The site on this ASCH domain-containing protein posed a mixed chemical problem. A binder had to satisfy exposed backbone groups along a loop, cover aromatic and aliphatic side chains nearby, and accommodate several acidic residues between them. All structures and outcomes described here were computed, and the statements about binding reflect predicted interface quality without experimental support.

Target sequence: MNQESLEYWNEYWKGKDKPQSVSAWQFGGDPDYIAQLVIDGIKTATCSGHIFYTLENIPLPTANDYSIILNGEDKPVAIIKTLEVTLTPMNEVTGEFAIAEGEGDRTYRYWWDAHEKFFRTELNAIGREFTENILLVCERFKLVDVR

Starting minibinder, 93 residues: SIFEALYEILSGGPFSPVRFDVVKRLLRIFFSVLGKEVGLPREAEAMLKFKNEEQARKALREYRKLMKEAIEKGMSPEEVFERVKEIYEKITA

The predicted pose of the binder on its target:
């Protein structure tokens, strides 16, 4: 975690009971735009492919975890808290969840097309084929602070 | 083009968390694809030795910028690979 993120984290928790761990990262695609969607309360959910956690033996995200959201220059801009983590087949993701991801025109169709394109690319890169029922790690979160 | 595909890869999933393990995976895929394209897969693989998360994230950002430049200027894969090596050396110096 870079020095600026560490400073932000420590300042936010000054005088409080600071959590033991935090991570700092960007949302993919257009990190400046997507960070603003989070700050504006439009984006309250995100998802990722479950298979990569399994193949790389990485712990799943956990409810009550905090994250620092970085912009495109890797500068901290917000803190979020994970509220819920579920494993959901892609073709079982609800329209409500797709809207909560806040992207594009905020429709299920846009959500599907964007995610199919990316997941197909990501899976093909490791010799696997996209299917409509690939398992997703679906996360809901809330905005805690804006820097 | 190959650079459009690589740019998409380096940008991470749409709207998805690009956590450190994701950063490492994206860089691995990037070097694998580019190394194969220029016929130097072993040399490309050898550049996956970033000291820490900060170096890896800087690399991801710089290579993303390079892919955009490569698309705009019509760079050859060989030219891009030389730039990738230069950026790697600066970041890991």
């Amino acid at each position: 975690m870079n020095q600026e993120s560490l400073e932000y984290w420590n300042e936010y928790w000054k005088g409080k009971d600071k959590p033991q761990s935090v991570s700092a990262w960007q949302f993919g695609g257009d990190p400046d735009y997507i960070a603003q969607l989070v700050i504006d309360g439009i984006k309250t959910a995100t998802c990722s492919g479950h298979i990569f956690y399994t193949l790389e033996n990485i712990p799943l995200p956990t409810a009550n975890d905090y994250s620092i959201i970085l912009n495109g220059e890797d500068k901290p801009v917000a803190i979020i808290k994970t509220l819920e983590v579920t494993l959901t087949p892609m073709n079982e993701v609800t329209g409500e969840f797709a809207i909560a991801e806040g992207e594009g025109d905020r429709t299920y169709r846009y959500w599907w097309d964007a995610h199919e394109k990316f997941f197909r690319t990501e899976l093909n890169a490791i010799g696997r084929e996209f299917t409509e029922n690939i398992l997703l790690v679906c996360e809901r979160f809330k905005l805690v602070d804006v820097r | 083009s190959i650079f459009e595909a690589l740019y998409e890869i380096l940008s991470g999933g749409p709207f998805s968390p690009v956590r450190f393990d994701v950063v490492k995976r994206l860089l691995r895929i990037f070097f694998s694809v580019l190394g194969k394209e220029v016929g130097l897969p072993r040399e490309a693989e050898a550049m996956l030795k970033f000291k820490n998360e900060e170096q890896a994230r800087k690399a991801l950002r710089e290579y993303r910028k390079l892919m955009k430049e490569a698309i705009e200027k019509g760079m050859s894969p060989e030219e891009v690979f030389e730039r990738v090596k230069e950026i790697y050396e600066k970041i890991t110096a």

The binder laid the loop between its first two helices against the target's backbone around Q26 and G28, with helices 1, 2 and 4 touching the surrounding surface. Each design made one edit to the reference, meaning the best design so far, which was initially the starting sequence.

## Design 1: R19->L

R19->L lowered predicted affinity relative to the reference. In the binder's loop, R19 had rested against target W25, hydrogen-bonded to Y53 and formed a salt bridge with E139. Leucine kept the contact with W25 but had no polar group for the other partners. Covering the tryptophan was apparently only part of the arginine's job.

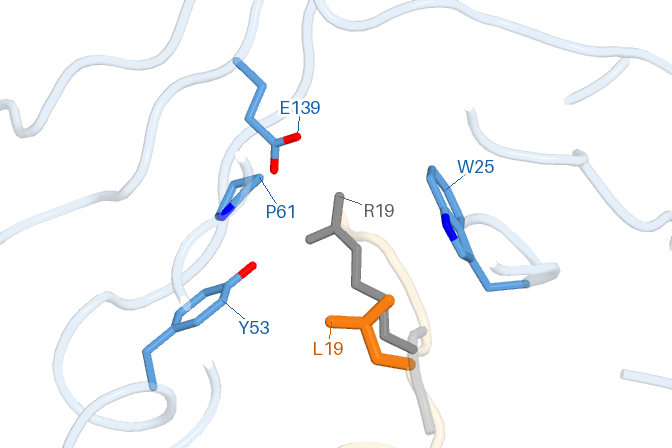
R19->L near target W25, Y53 and E139, with the old side chain gray, the new one orange and target residues blue. The close-ups each come from a single predicted structure, whose polar contacts are dashed; the discussion ignores those that don't recur across predictions.

## Design 2: R57->W

Modelled binding moved downward after R57->W. From helix 4, the arginine had lain against target W25 and donated a hydrogen bond to the backbone of A24. Tryptophan touched target W25 and Q26 but lost that bond. Binder E53 gained a hydrogen bond to the backbone of target M1, yet the new contacts seemed a poor exchange for the arginine's reach to A24.

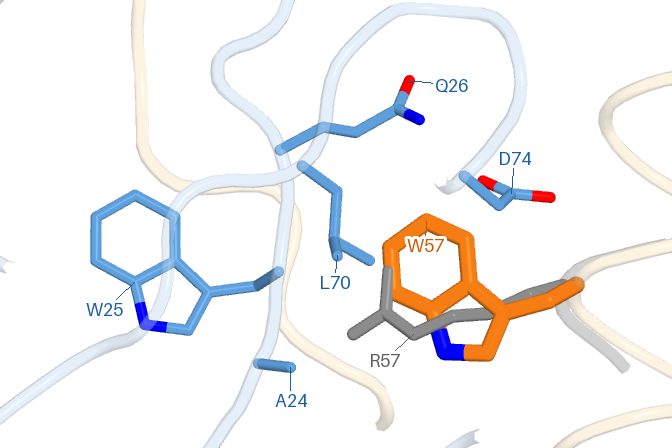
R57->W beside target A24, W25, Q26 and D74.

## Design 3: E8->I

The E8->I design was predicted to bind more readily than the reference. The glutamate on helix 1 had only grazed target K117 and F118, whereas isoleucine settled against both and against T121. Binder I9 also gained contact with target E122. A nearby lysine can make an acid look attractive, but its long hydrocarbon stem, together with the phenylalanine ring, probably offered a better surface for a nonpolar partner. The edit was carried forward.

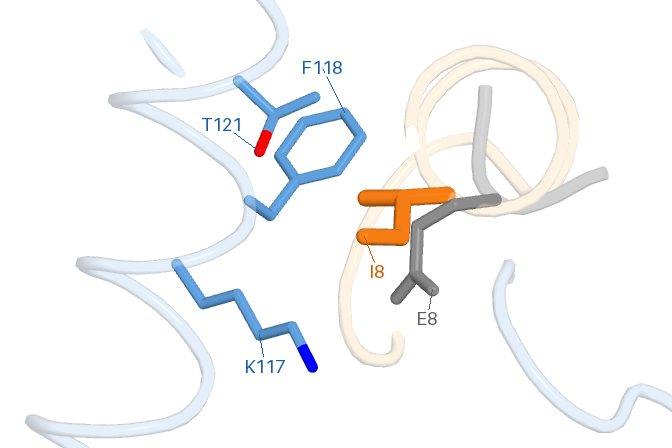
E8->I facing target K117, F118 and T121.

## Design 4: V18->I

With V18->I, estimated affinity stayed close to that of the new reference, and the edit was not kept. This loop residue retained both its backbone hydrogen bond and its packing with target Q26, while the extra carbon reached G28. The useful interaction here probably came from the main chain, which both residues supplied equally well.

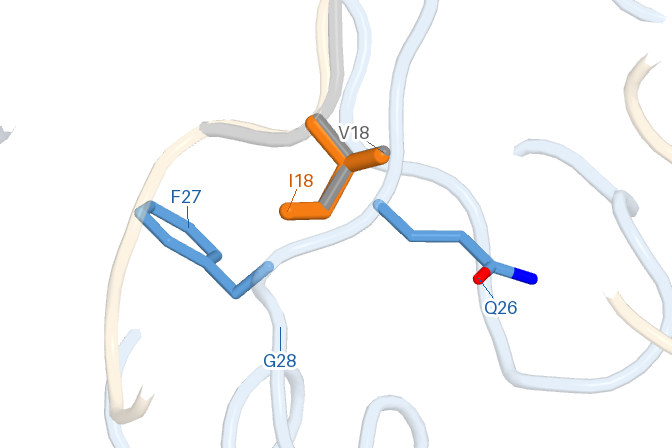
V18->I alongside target Q26, F27 and G28.

## Design 5: A5->L

For A5->L, binding was expected to fall. Alanine on helix 1 had only brushed target T121, and leucine did no more. Meanwhile, binder I8 lost its packing against target F118 and T121, and binder I9 lost target E122. The added bulk may have disturbed how the next helical turn sat on the target.

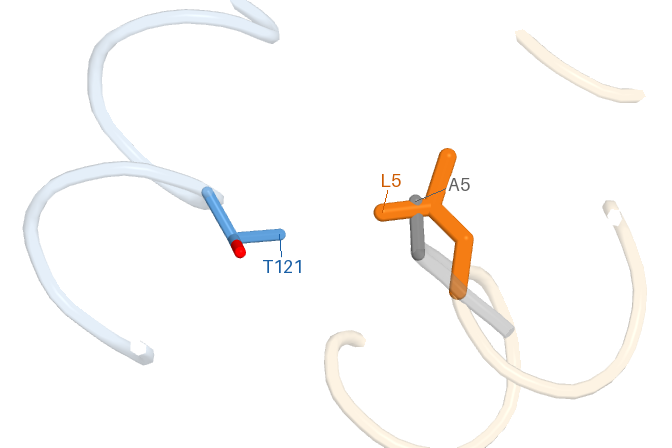
A5->L near target T121.

## Design 6: R28->N

R28->N left predicted affinity at about the reference's level and was not adopted. The arginine on helix 2 had formed a salt bridge with target E56, while the shorter, neutral asparagine found no lasting partner. Salt bridges that compete with water often contribute little net stability, which may have been the case here.

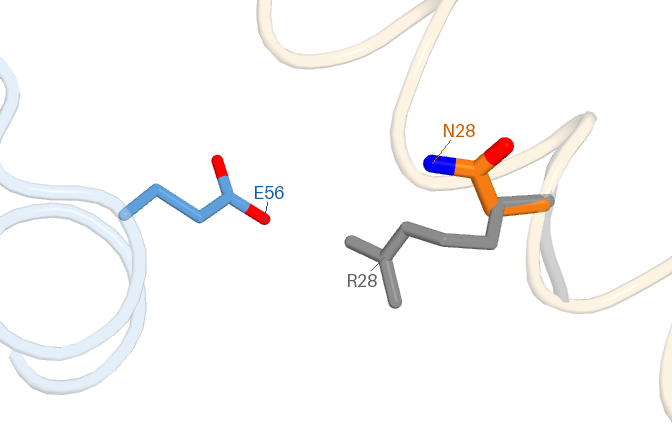
R28->N near target E56.

## Design 7: I9->H

After I9->H, computed binding declined. Isoleucine on helix 1 had leaned on target T121 and E122, but histidine made no persistent contact. Binder I8 also lost target F118 and T121, and binder P14 lost its packing against target H115. A flat, more polar ring seemed unable to seat this part of the binder as the branched hydrocarbon had.

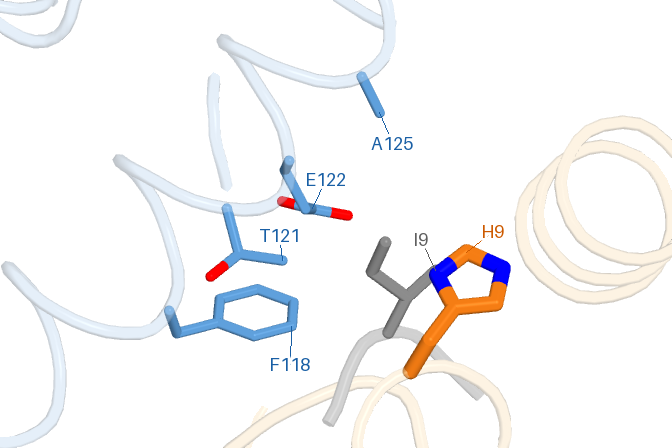
I9->H with target F118, T121, E122 and A125.

## Design 8: L26->P

The L26->P design was predicted to bind far less readily than the reference. Leucine had made only glancing contact with target E122, and proline made no stable contact, so direct packing hardly explained the drop. Proline lacks the amide hydrogen that a helix needs and probably distorted helix 2. Over on helix 4, binder R64 lost its hydrogen bond to the backbone of target G29, consistent with a wider disturbance.

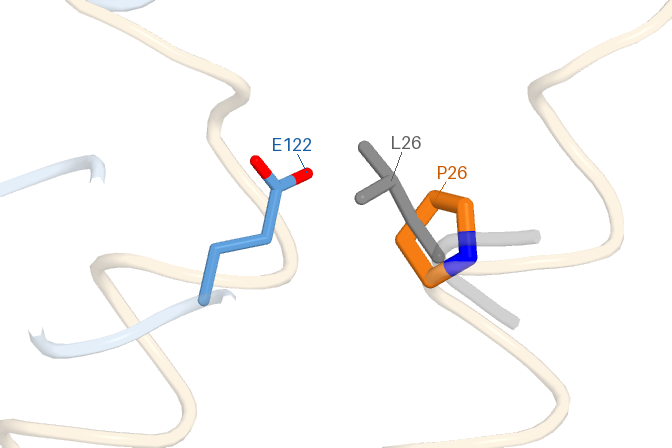
L26->P near target E122.

## Design 9: P14->M

Affinity with P14->M was estimated to be far below that of the reference. This loop proline had nestled against target A114, H115 and F118, with a backbone hydrogen bond to H115. Methionine merely skimmed target G28, G29 and F118. Binder I8 and I9 lost some packing too, and the backbone of binder F15 lost its bond to target K43. The compact ring likely both fitted the surface and held the loop in shape, which a long, flexible chain could not do.

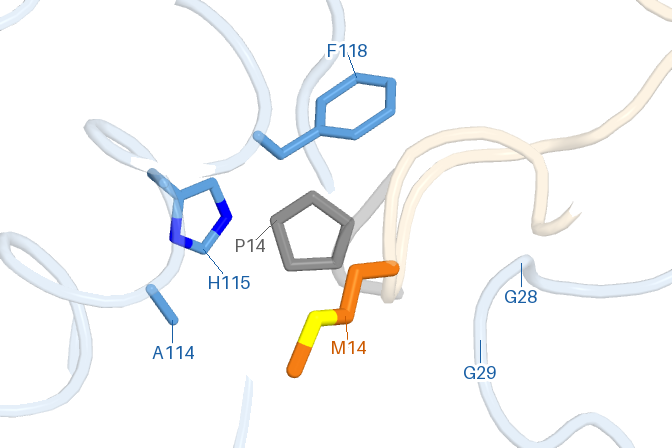
P14->M among target G28, G29, A114, H115 and F118.

## Design 10: I29->M

The model expected weaker binding for I29->M. On helix 2, isoleucine had touched target I126, whereas methionine lay against F52 and E122. Binder I9 lost its own contact with E122, and binder R64 switched its hydrogen bond from target G29 to Q26. Both side chains were nonpolar, so the loss plausibly came from shape and the accompanying rearrangement.

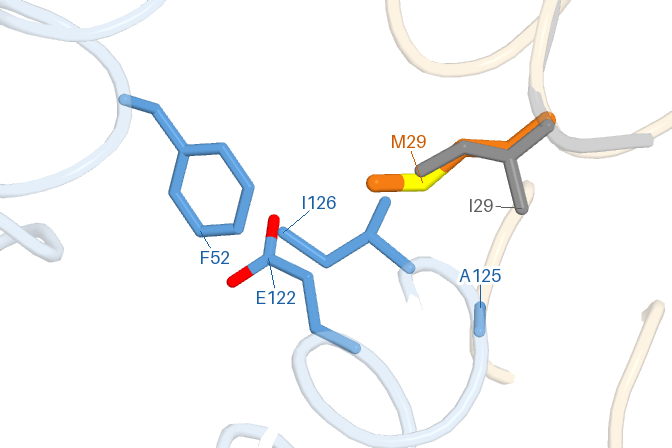
I29->M with target F52, E122, A125 and I126.

## Design 11: P14->V

Against the reference, P14->V reduced predicted affinity. Valine kept contact with target A114 but gave up the proline's packing against H115 and F118 and the backbone bond to H115. Binder I9 again lost target E122. The penalty was smaller than with methionine, suggesting that a compact side chain recovered part of the fit, though without proline's constraint on the backbone.

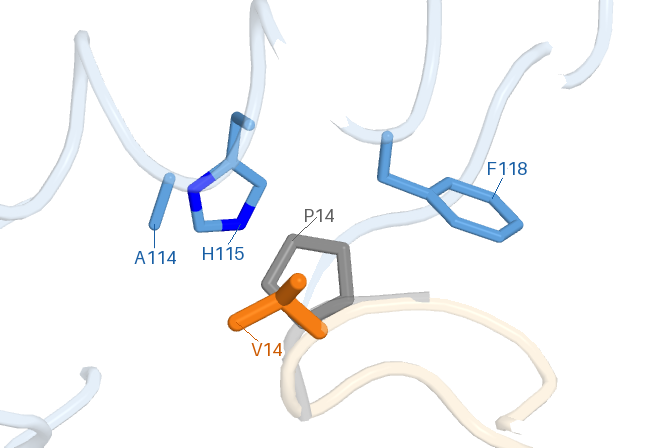
P14->V beside target A114, H115 and F118.

## Design 12: G12->L

Modelled binding dropped sharply after G12->L. The loop glycine had scarcely met target G28 and F118, and leucine did pack against F118. However, binder I9 lost target E122, and the hydrogen bonds from binder F15 to target K43 and from binder R64 to target G29 disappeared. Glycine permits tight turns that other residues resist, so the local gain probably came at the expense of loop geometry.

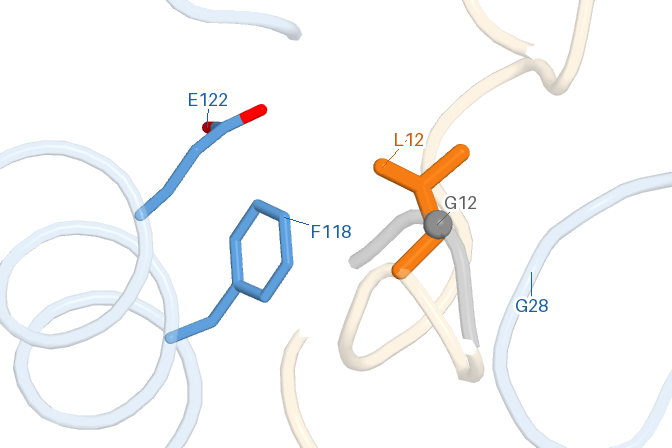
G12->L near target G28, F118 and E122.

## Design 13: R25->E

The R25->E design was predicted to bind about as readily as the reference, which stayed in place. Arginine on helix 2 had formed salt bridges with target E56 and E122. Glutamate lost these and brought a negative charge close to E56, but preserved the packing against target F52 and E56. The contacts did not fully explain this tolerance, although packing may have mattered more than charge.

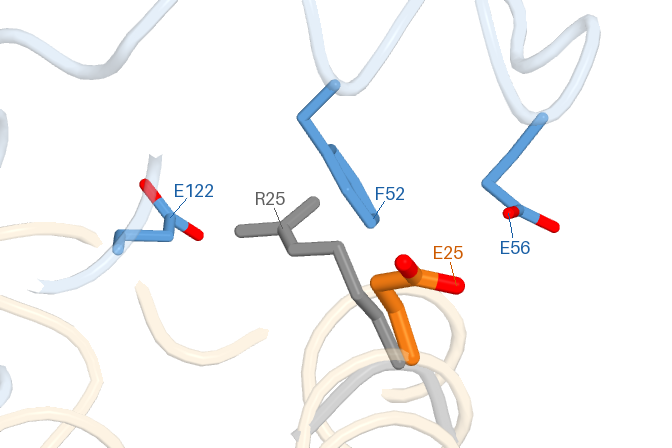
R25->E with target F52, E56 and E122.

## Design 14: R19->F

Estimated affinity with R19->F was much lower than that of the reference. Phenylalanine kept none of the arginine's contacts with target W25, Y53 and E139. Elsewhere in the loop, binder P14 lost packing against target H115, and binder F15 lost target I34 and its backbone bond to G28. New contacts from binder V22, L26 and F30 suggested a shifted pose. As with leucine, a nonpolar residue appeared unable to replace the arginine's polar anchoring.

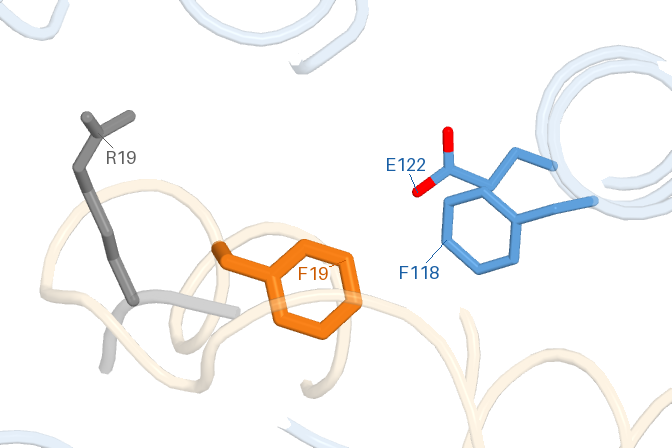
R19->F with the old binder laid onto the new pose, showing target F118 and E122.

## Design 15: V22->A

For V22->A, binding was expected to rise. Neither residue at this helix 2 position made sustained contact with the target, and the only contact change was that binder V18 stopped packing against target Q26. The contacts therefore did not explain the gain, though a smaller side chain may have eased the binder's own packing. The edit joined E8->I in the reference.

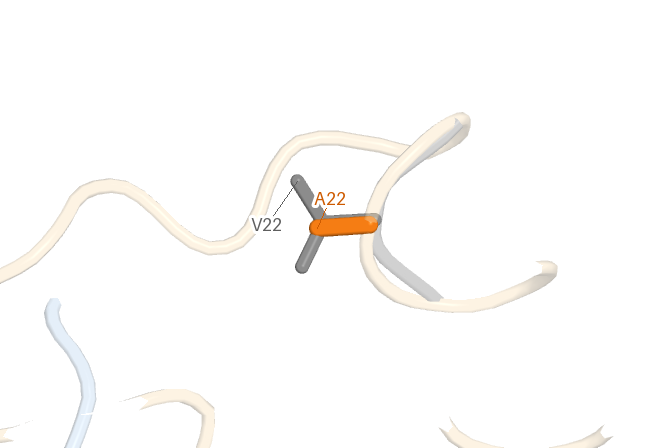
V22->A, with no target residue close enough to be drawn.

## Design 16: S11->T

S11->T lowered predicted affinity from the updated reference. At the end of helix 1, threonine preserved serine's backbone hydrogen bond with target G29 and added packing there. However, binder I8 lost target K117, binder I9 lost target E122, and binder R64 traded target G29 for Q26. The extra methyl may have nudged the helix out of position, a cost that new contacts from binder I29 and R61 did not appear to repay.

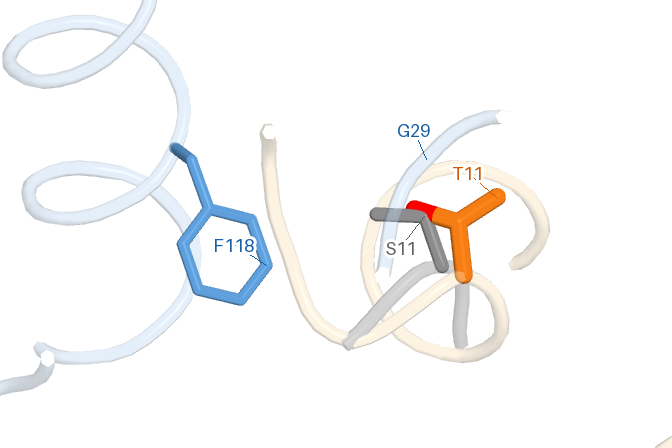
S11->T beside target G29 and F118.

## Design 17: R64->Y

Computed binding moved neither up nor down appreciably after R64->Y, so the reference was unchanged. Arginine on helix 4 had donated a hydrogen bond to the backbone of target G29, which tyrosine only brushed. That bond had also vanished in several poorer designs, but this result suggested that its loss alone had not caused their decline.

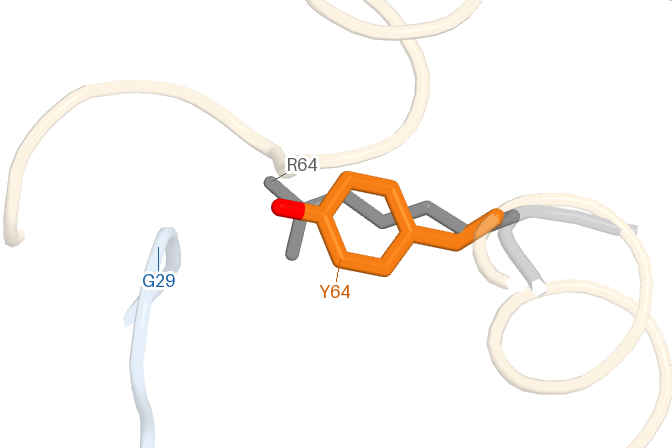
R64->Y near target G29.

## Design 18: F15->G

The F15->G design was predicted to bind more readily than the reference, and the edit was kept. Removing the ring sacrificed packing against target I34, E103 and Y110, yet the loop's backbone hydrogen bonds to target G28, K43 and T46 all remained. No new contact accounted for the gain. Glycine may have let those bonds form with less strain, or avoided crowding the charged E103 with a nonpolar ring.

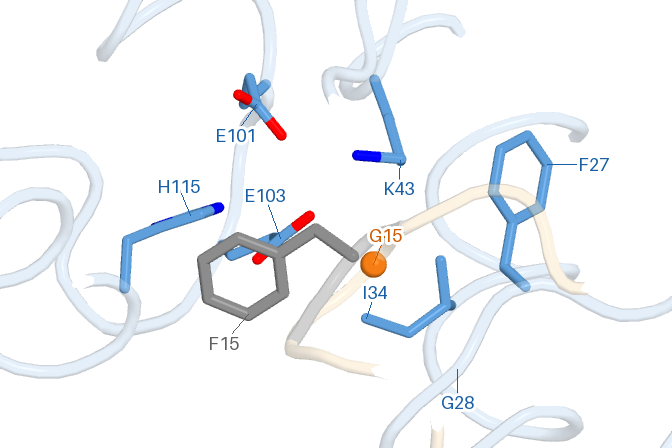
F15->G among target G28, I34, K43 and E103.

## The resulting binder

The best design overall combined E8->I, V22->A and F15->G. Its predicted binding was far better than that of the start, and its interface was modelled with confidence.

Final sequence: SIFEALYIILSGGPGSPVRFDAVKRLLRIFFSVLGKEVGLPREAEAMLKFKNEEQARKALREYRKLMKEAIEKGMSPEEVFERVKEIYEKITA

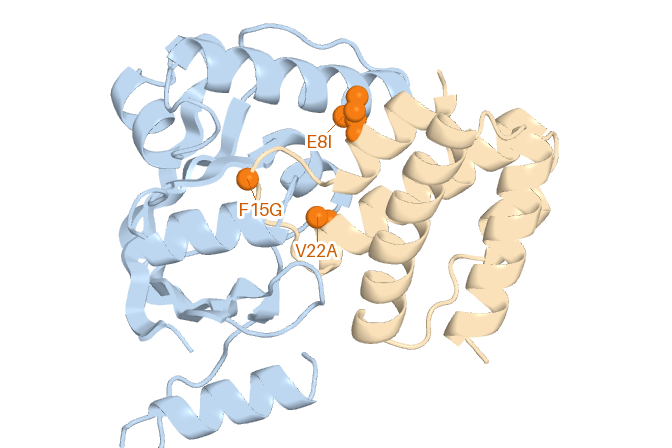
The whole final complex, with the target pale blue, the binder pale orange and the side chains that differ from the start as orange spheres.

## What the target favored

The predictions favored a binder loop whose backbone could pair with target Q26, G28 and G29 and reach K43 and T46. That loop did best with glycine at 12, proline at 14 and glycine at 15, while position 18 accepted valine or isoleucine. Position 19 called for arginine, which combined packing against target W25 with polar bonds to Y53 and E139.

Around the loop, the predictions favored isoleucine at binder positions 8 and 9, against the target helix from K117 to E122, and at binder position 29, against target I126. They also preferred arginine at 57, within reach of the backbone of target A24, and small alanines at 5 and 22. Binder positions 25, 28 and 64 each tolerated the one replacement tried, despite losing polar bonds.

The edits to avoid, by these predictions, were nonpolar replacements for binder R19 or R57, histidine at 9, methionine at 29, proline within helix 2, loss of the loop proline at 14, and extra bulk at 5, 11 or 12. Added packing generally scored poorly when it came with a disturbed loop or a looser fit of helix 1.